Student: The target is a DUF4180 domain-containing protein from Nannocystis.

Target sequence: MTAPQLRQIGATQILVLPDTGPSIGTVDDAIQLIGDASGSGADTVVIPVARLHSDFLVLRTRMAGEFTQKFVIYQRRLVLLGDLSLALIDSDALRDYVREANRGDSVWFFADWPELERRLAGDPG

Starting nanobody: QVQLVESGGGLVQAGGSLRLSCAASESLSSIYDIGWFRQAPGPEREFVATINLGLDKLYYRNSVKGRFTISRDNAKNTVYLQMNNMKPEDTAVYYCAALILTGYSWGDVEVYWGQGTQVTVSS

The two are predicted to dock like this:
Amino acid sequence: MTAPQLRQIGATQILVLPDTGPSIGTVDDAIQLIGDASGSGADTVVIPVARLHSDFLVLRTRMAGEFTQKFVIYQRRLVLLGDLSLALIDSDALRDYVREANRGDSVWFFADWPELERRLAGDPG
Amino acid sequence: QVQLVESGGGLVQAGGSLRLSCAASESLSSIYDIGWFRQAPGPEREFVATINLGLDKLYYRNSVKGRFTISRDNAKNTVYLQMNNMKPEDTAVYYCAALILTGYSWGDVEVYWGQGTQVTVSS
Repeated sequence: MTAPQLRQIGATQILVLPDTGPSIGTVDDAIQLIGDASGSGADTVVIPVARLHSDFLVLRTRMAGEFTQKFVIYQRRLVLLGDLSLALIDSDALRDYVREANRGDSVWFFADWPELERRLAGDPG
Repeated sequence: QVQLVESGGGLVQAGGSLRLSCAASESLSSIYDIGWFRQAPGPEREFVATINLGLDKLYYRNSVKGRFTISRDNAKNTVYLQMNNMKPEDTAVYYCAALILTGYSWGDVEVYWGQGTQVTVSS
């Protein structure tokens, strides 16, 4: 398996998960990733959408809500990166959830790496 | 505001063919993802085929691969679904849907749906 990688964009230290590996979505997964980020000095974790459990974005399962809540509690930023277009077409609730999350600083949803870089580079300090 | 108008639905015999059209009120170049969903009597609407115009890629539900072809005509701002070798299980209301990016993140999207067109496959 390809290991997670550390990357830096401006002042932000990022733990980037590989595109392949076991599915991610449980609270235990979130706690492990937050621990990995803390141990490596990262304040931000990037998870490719392809790694997510198939029910993650099905909001009635509460999987995304419980997972993301851990990142808020432990003050680490979560970025979900990849193609969400089909899920966003199919769910008004998901569109509302994503819109509200992207207005904040804790949980972000982007299609690709250049858009994430643009968001992070807006205030280099 | 994007308007999507489906046409081409109707009754077809099993094994037959039908072509659906979705005319968009704006240029397809302003659309990130556009395609077809269908709703049969039952629990939920399902994805059929889409064109991701941002990545220039086509996606199909597995059960329609090899039988259905999605295509576009940019000059007419129209997306097509060619449905061949149709089966009774393809019976549904078919909807065109489009996603437009209004900014730089998934928080900046608009989604538009057509009115739907009935497709019925008789055995």

Tutor: All structures and outcomes here are computed predictions, and none has been confirmed by experiment.

Student: Numbering each chain sequentially, what does Ser105→Leu in the binder's CDR3 do?

Tutor: Predicted affinity decreases. Serine hydrogen-bonds to target Asn102 and rests against target Phe110, while leucine keeps only the Phe110 contact. Next door, binder Trp106 loses its backbone hydrogen bond with target Phe109, so the larger side chain may unsettle the loop. The starting design remains the baseline.

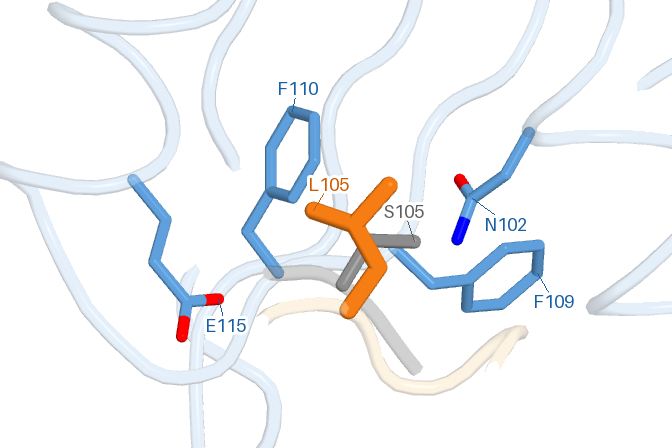
Ser105→Leu near target Asn102, Phe109 and Phe110, with the old side chain gray, the new one orange and target residues blue. In every panel, a dashed line is a polar contact in that particular model; only those that persist from model to model count as bonds in the text.

Student: What about Tyr32→Leu in CDR1 together with Tyr104→Phe in CDR3?

Tutor: That mutant is disfavored by the calculation. Position 32 loses its contact with target Ser85, and position 104 leaves target Arg118 and only grazes Glu115. Binder Phe37 gains a contact with target Asp90, but the backbone bond from binder Trp106 to target Phe109 goes again. This pair alone cannot show which swap is responsible.

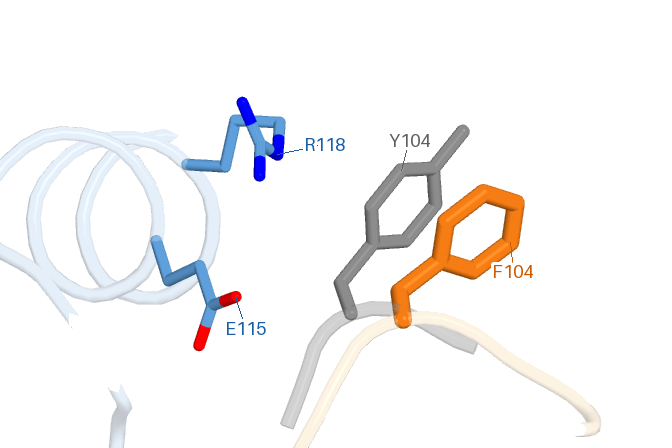
Tyr104→Phe beside target Glu115 and Arg118.

Student: And Trp106→Glu with Val111→Pro, both in CDR3?

Tutor: The modelled interface deteriorates sharply. In the baseline, the tryptophan lies against target Asp83, Leu84, Ser85, Leu88, Phe109, Phe110 and Ala111, and hydrogen-bonds to the backbone of Gly82 and Phe110. The valine touches target Ile89 and Arg95. The mutant cannot be placed reliably, so its contacts are unknown. A charge in a largely nonpolar site and a proline constraining the backbone could each do harm.

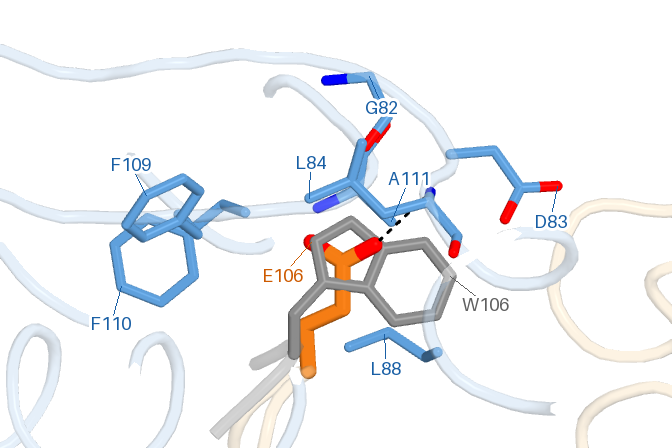
Trp106→Glu among target Gly82, Leu84, Leu88, Phe109 and Phe110.

Student: How does Asn52→Lys in CDR2 fare?

Tutor: It is predicted to bind much more tightly, and it becomes the baseline. Asparagine offers target Asp83 a hydrogen bond. Lysine lies along that aspartate, forms a salt bridge with it and also hydrogen-bonds to target Ser85, while binder Phe37 picks up target Asp90. The likely reason for the gain is that a long, positive side chain complements the acid and reaches a further polar partner.

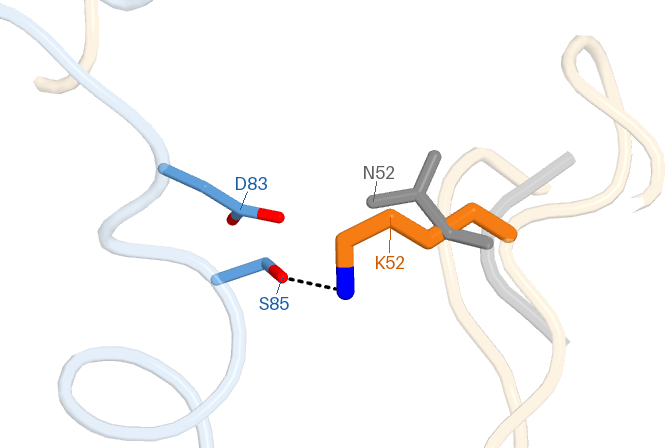
Asn52→Lys with target Asp83 and Ser85.

Student: What happens with Leu99→Ile in CDR3?

Tutor: Predicted affinity is essentially unchanged, so the baseline keeps leucine. Both isomers touch target Ser85, Leu88 and Ile89, which suggests that this helical patch accepts either branching pattern in a nonpolar side chain of this size.

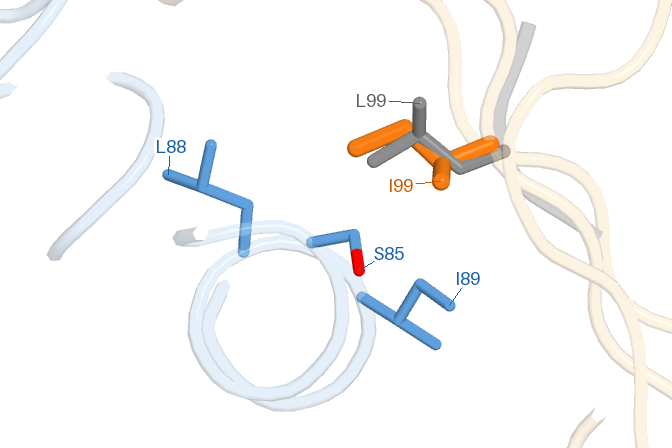
Leu99→Ile against target Ser85, Leu88 and Ile89.

Student: And Leu99→Val?

Tutor: This mutant is predicted to bind more weakly. Valine still meets target Ser85 and Ile89 but misses Leu88, and binder Phe37 loses target Asp90. Being a carbon smaller, valine probably leaves the hydrophobic patch incompletely covered.

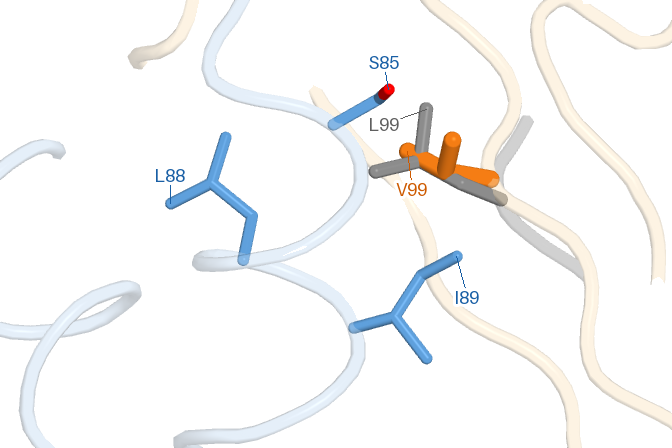
Leu99→Val against target Ser85, Leu88 and Ile89.

Student: What does Thr50→Gln in CDR2 do?

Tutor: The calculation has no real preference, and threonine stays. In the baseline it only brushes target Leu86, whereas glutamine settles against Leu86 and hydrogen-bonds to target Ser85. However, binder Tyr32 and Asp33 lose their packing against Ser85, and binder Phe37 loses target Asp90. The gains and losses appear to cancel.

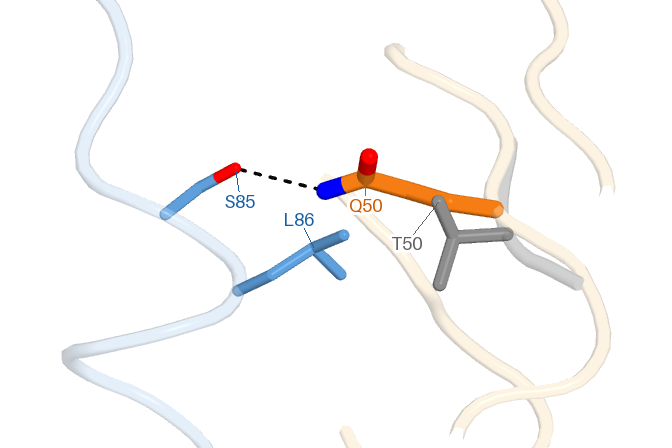
Thr50→Gln next to target Ser85 and Leu86.

Student: How about Trp106→Leu plus Gly107→Ser in CDR3?

Tutor: Predicted affinity decreases steeply. Leucine retains target Leu84, Leu88 and Ala111, but loses the rest of tryptophan's packing and all its hydrogen bonds. Serine sits against target Val98, Arg99 and Asn102, which glycine hardly reaches, and binder Tyr32 gains a hydrogen bond to target Asp83. Meanwhile binder Tyr104 and Ser105 let go of target Arg118 and Asn102, respectively. Losing the broad indole ring is the likeliest cause, though the two swaps are not separated.

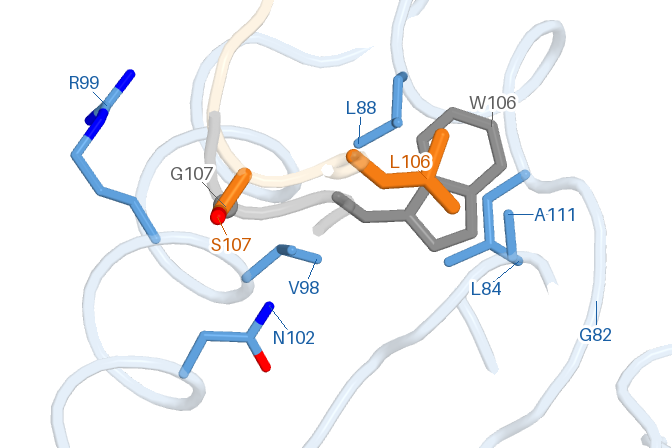
Trp106→Leu and Gly107→Ser with target Leu84, Leu88, Val98, Arg99, Asn102 and Ala111.

Student: What comes of Ser105→Lys?

Tutor: It is disfavored by the calculation. Lysine gives up serine's hydrogen bond and only skims target Asn102, Phe110 and Glu115. Binder Tyr104 gains target Gly125, but as with leucine here, binder Trp106 loses its backbone bond to target Phe109. Having an acid nearby does not guarantee a salt bridge.

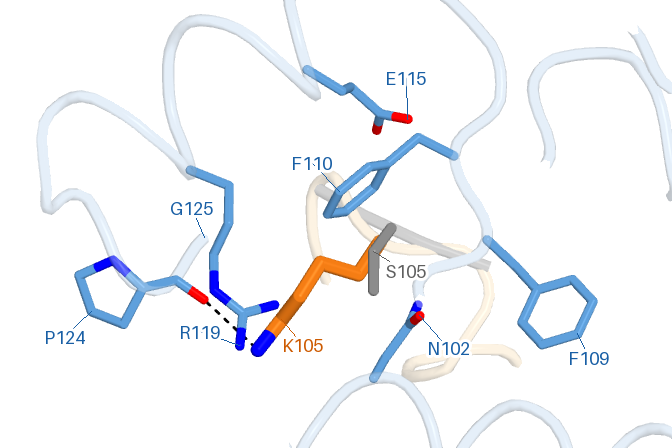
Ser105→Lys near target Asn102, Phe109, Phe110 and Glu115.

Student: And Tyr104→Ser?

Tutor: The modelled interface holds about level, and the baseline keeps tyrosine. Its ring leans on target Glu115 and Arg118, while serine makes only glancing contact with target Phe110, Glu115 and Pro124. The ring's packing therefore seems to contribute little.

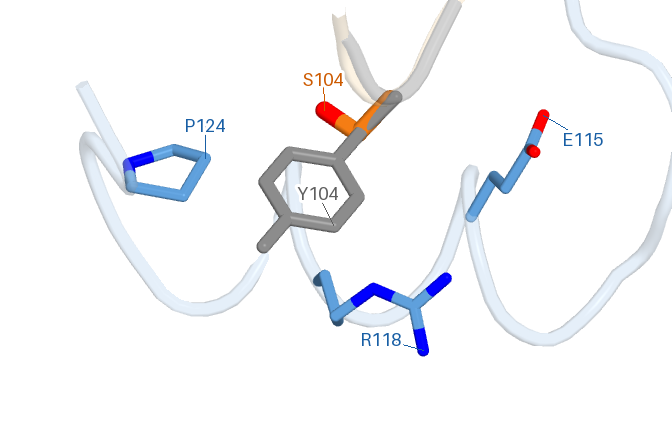
Tyr104→Ser with target Glu115, Arg118 and Pro124.

Student: What about Ala97→Tyr with Val111→Glu, at opposite ends of CDR3?

Tutor: The pair is strongly disfavored by the calculation. In the baseline, alanine just reaches target Ile89, and valine lies against Ile89 and Arg95. No dependable binding arrangement emerges for the mutant. Tyrosine may crowd the site, or glutamate may be poorly tolerated beside the nonpolar isoleucine, but neither can be singled out.

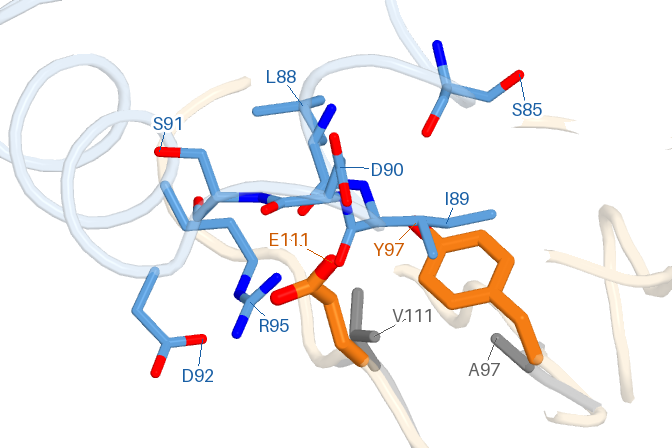
Ala97→Tyr and Val111→Glu laid onto the baseline's pose, near target Leu88, Ile89, Asp92 and Arg95.

Student: How does Asp33→His in CDR1 fare with Lys52→Arg in CDR2?

Tutor: The modelled interface improves, and both swaps enter the baseline. Histidine preserves aspartate's hydrogen bond and packing with target Ser85 and adds contacts with Leu86 and Ile89. Arginine keeps the salt bridge to target Asp83, though without lysine's packing there or its bond to Ser85. Wider coverage of the helix by the histidine ring is a plausible explanation, but the result belongs to the pair.

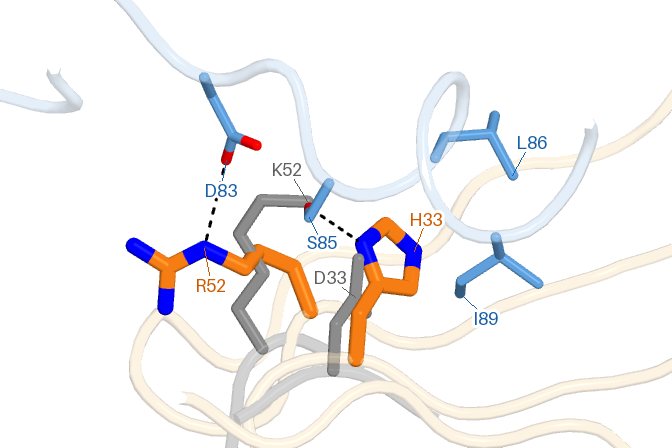
Asp33→His and Lys52→Arg with target Asp83, Ser85, Leu86 and Ile89.

Student: What does Leu99→Glu do?

Tutor: The mutant is predicted to bind far more weakly. Leucine's contacts with target Ser85, Leu88 and Ile89 give way to a complex too uncertain to interpret. Presumably it is costly to strip water from a carboxylate and press it against those nonpolar side chains.

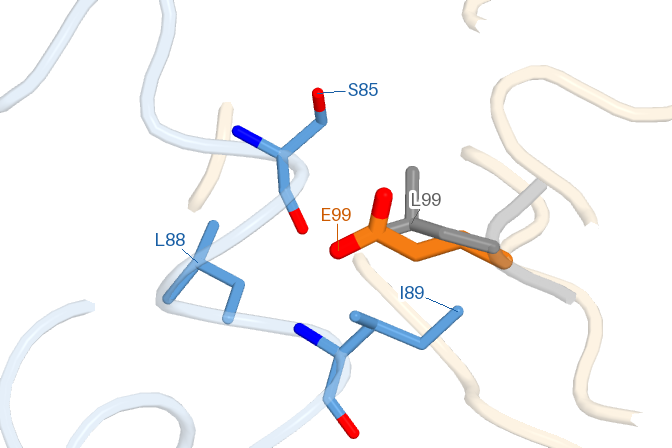
Leu99→Glu with target Ser85, Leu88 and Ile89.

Student: And Leu99→Ala combined with Val111→Ile?

Tutor: The modelled interface deteriorates. Alanine keeps target Ile89 but loses Ser85 and Leu88, while isoleucine repeats valine's contacts with Ile89 and Arg95. Binder Tyr32 gains target Asp83 and binder Val109 gains target Leu88, yet binder His33 and Phe37 lose Ile89 and Asp90, respectively. Given the earlier result with valine at 99, shrinking that position is the more likely cause.

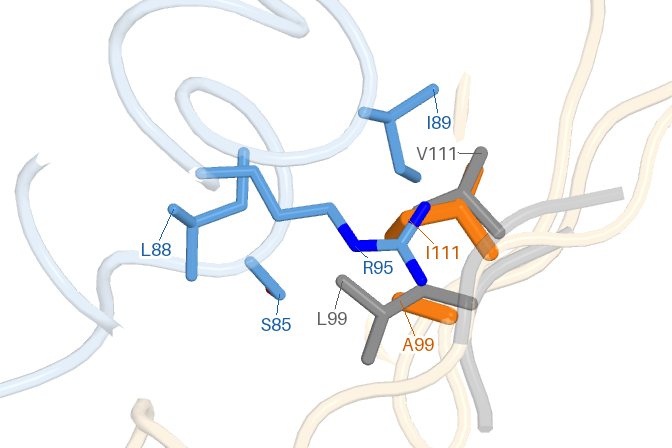
Leu99→Ala and Val111→Ile beside target Ser85, Leu88, Ile89 and Arg95.

Student: What happens with Leu101→Arg in CDR3?

Tutor: Predicted affinity increases, and this mutant becomes the baseline. Leucine has no consistent partner on the target, whereas arginine forms a salt bridge with target Glu115. Binder Tyr104 stops touching that glutamate, but the new charge pair apparently outweighs the loss.

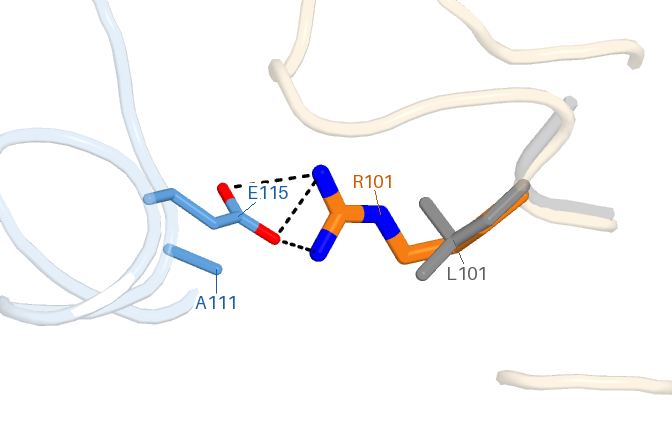
Leu101→Arg near target Ala111 and Glu115.

Student: What about Tyr104→Phe on its own?

Tutor: It is predicted to bind about as tightly, so tyrosine stays. Either ring rests on target Arg118, and the hydroxyl seems dispensable. This points to Tyr32→Leu as the costly half of the earlier pair, although the baseline has changed since then.

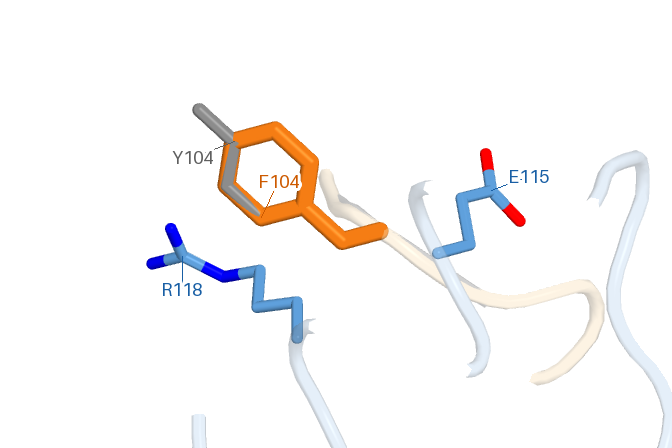
Tyr104→Phe with target Glu115 and Arg118.

Student: How does Tyr32→Lys with Arg101→His fare?

Tutor: Predicted affinity decreases. Lysine loses tyrosine's contact with target Ser85, and histidine trades the salt bridge with target Glu115 for a faint touch. Binder Arg52 gains packing against target Asp83, but other links disappear: binder Phe37 with target Leu86, the salt bridge from binder Glu44 to target Arg60, and the backbone bond from binder Trp106 to target Phe109. Histidine, shorter and mostly neutral, is probably a poor stand-in for arginine, though either swap could contribute.

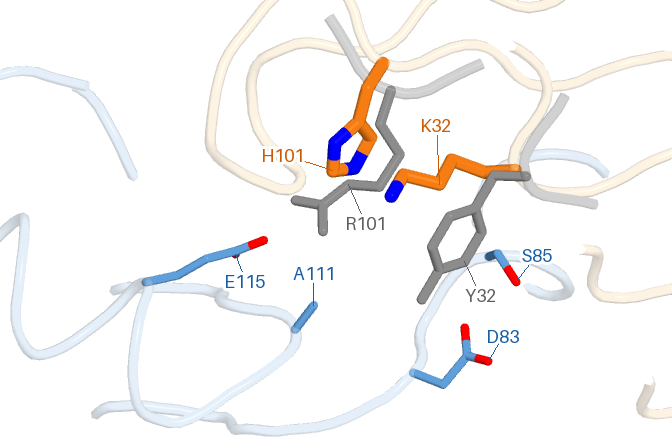
Tyr32→Lys and Arg101→His with target Asp83, Ser85, Ala111 and Glu115.

Student: And Ser105→Gln?

Tutor: That mutant is predicted to bind more weakly, so serine stays. Glutamine still touches target Phe110 and finds a hydrogen bond to the backbone of target Pro124, but loses the one to Asn102. Binder Tyr32 gains a bond to target Asp83, while binder Trp106 loses its bonds to the backbone of target Phe109 and Phe110. Leucine, lysine and glutamine all disturb Trp106, which suggests that serine's small size matters along with its hydroxyl.

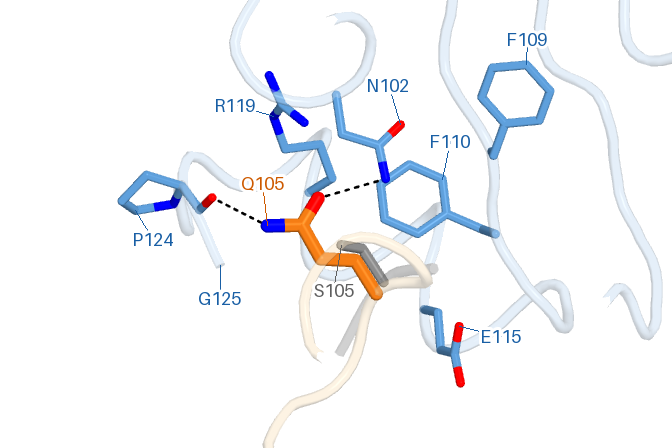
Ser105→Gln near target Asn102, Phe109, Phe110 and Pro124.

Student: Which design comes out best overall?

Tutor: The one carrying Asp33→His, Asn52→Arg by way of lysine, and Leu101→Arg. It is predicted to bind much more tightly than the starting nanobody, and its interface is modelled with confidence.

Final sequence: QVQLVESGGGLVQAGGSLRLSCAASESLSSIYHIGWFRQAPGPEREFVATIRLGLDKLYYRNSVKGRFTISRDNAKNTVYLQMNNMKPEDTAVYYCAALIRTGYSWGDVEVYWGQGTQVTVSS

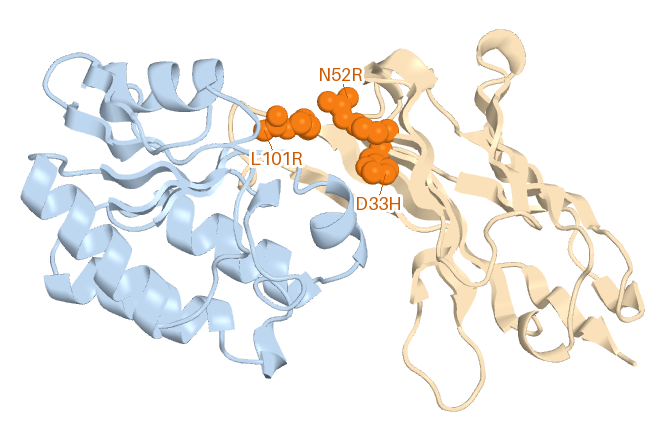
The whole final complex, with the target pale blue, the binder pale orange and the side chains that differ from the start as orange spheres.

Student: So what does this target want from a binder?

Tutor: The predictions favor a well-filled nonpolar core supported by matched charges. Binder Trp106 appears to be the anchor, lying between the target's Leu88 helix and its Phe109–Phe110 strand and bonding to the backbone. Beside it, they favor a small serine at 105 that bonds to target Asn102. Binder position 99 does best with leucine or isoleucine, large enough to cover both target Leu88 and Ile89. Binder Val111 and the framework's Phe37, Phe47 and Trp113 complete the packing around target Leu86 and Ile89, although no mutant probes those framework residues.

Around that core, the calculation favors lysine or arginine at binder 52 facing target Asp83, and arginine at 101 facing target Glu115. Histidine at 33 is favored in company with Arg52, and Tyr32 is probably worth keeping against target Ser85. Position 104 tolerates phenylalanine or serine, and position 50 accepts glutamine without a net gain.

The predictions argue against a smaller or acidic residue at 99 and a larger one at 105. They also strongly disfavor the mutants that replace Trp106 or put proline or glutamate at 111, though that evidence comes entirely from paired swaps.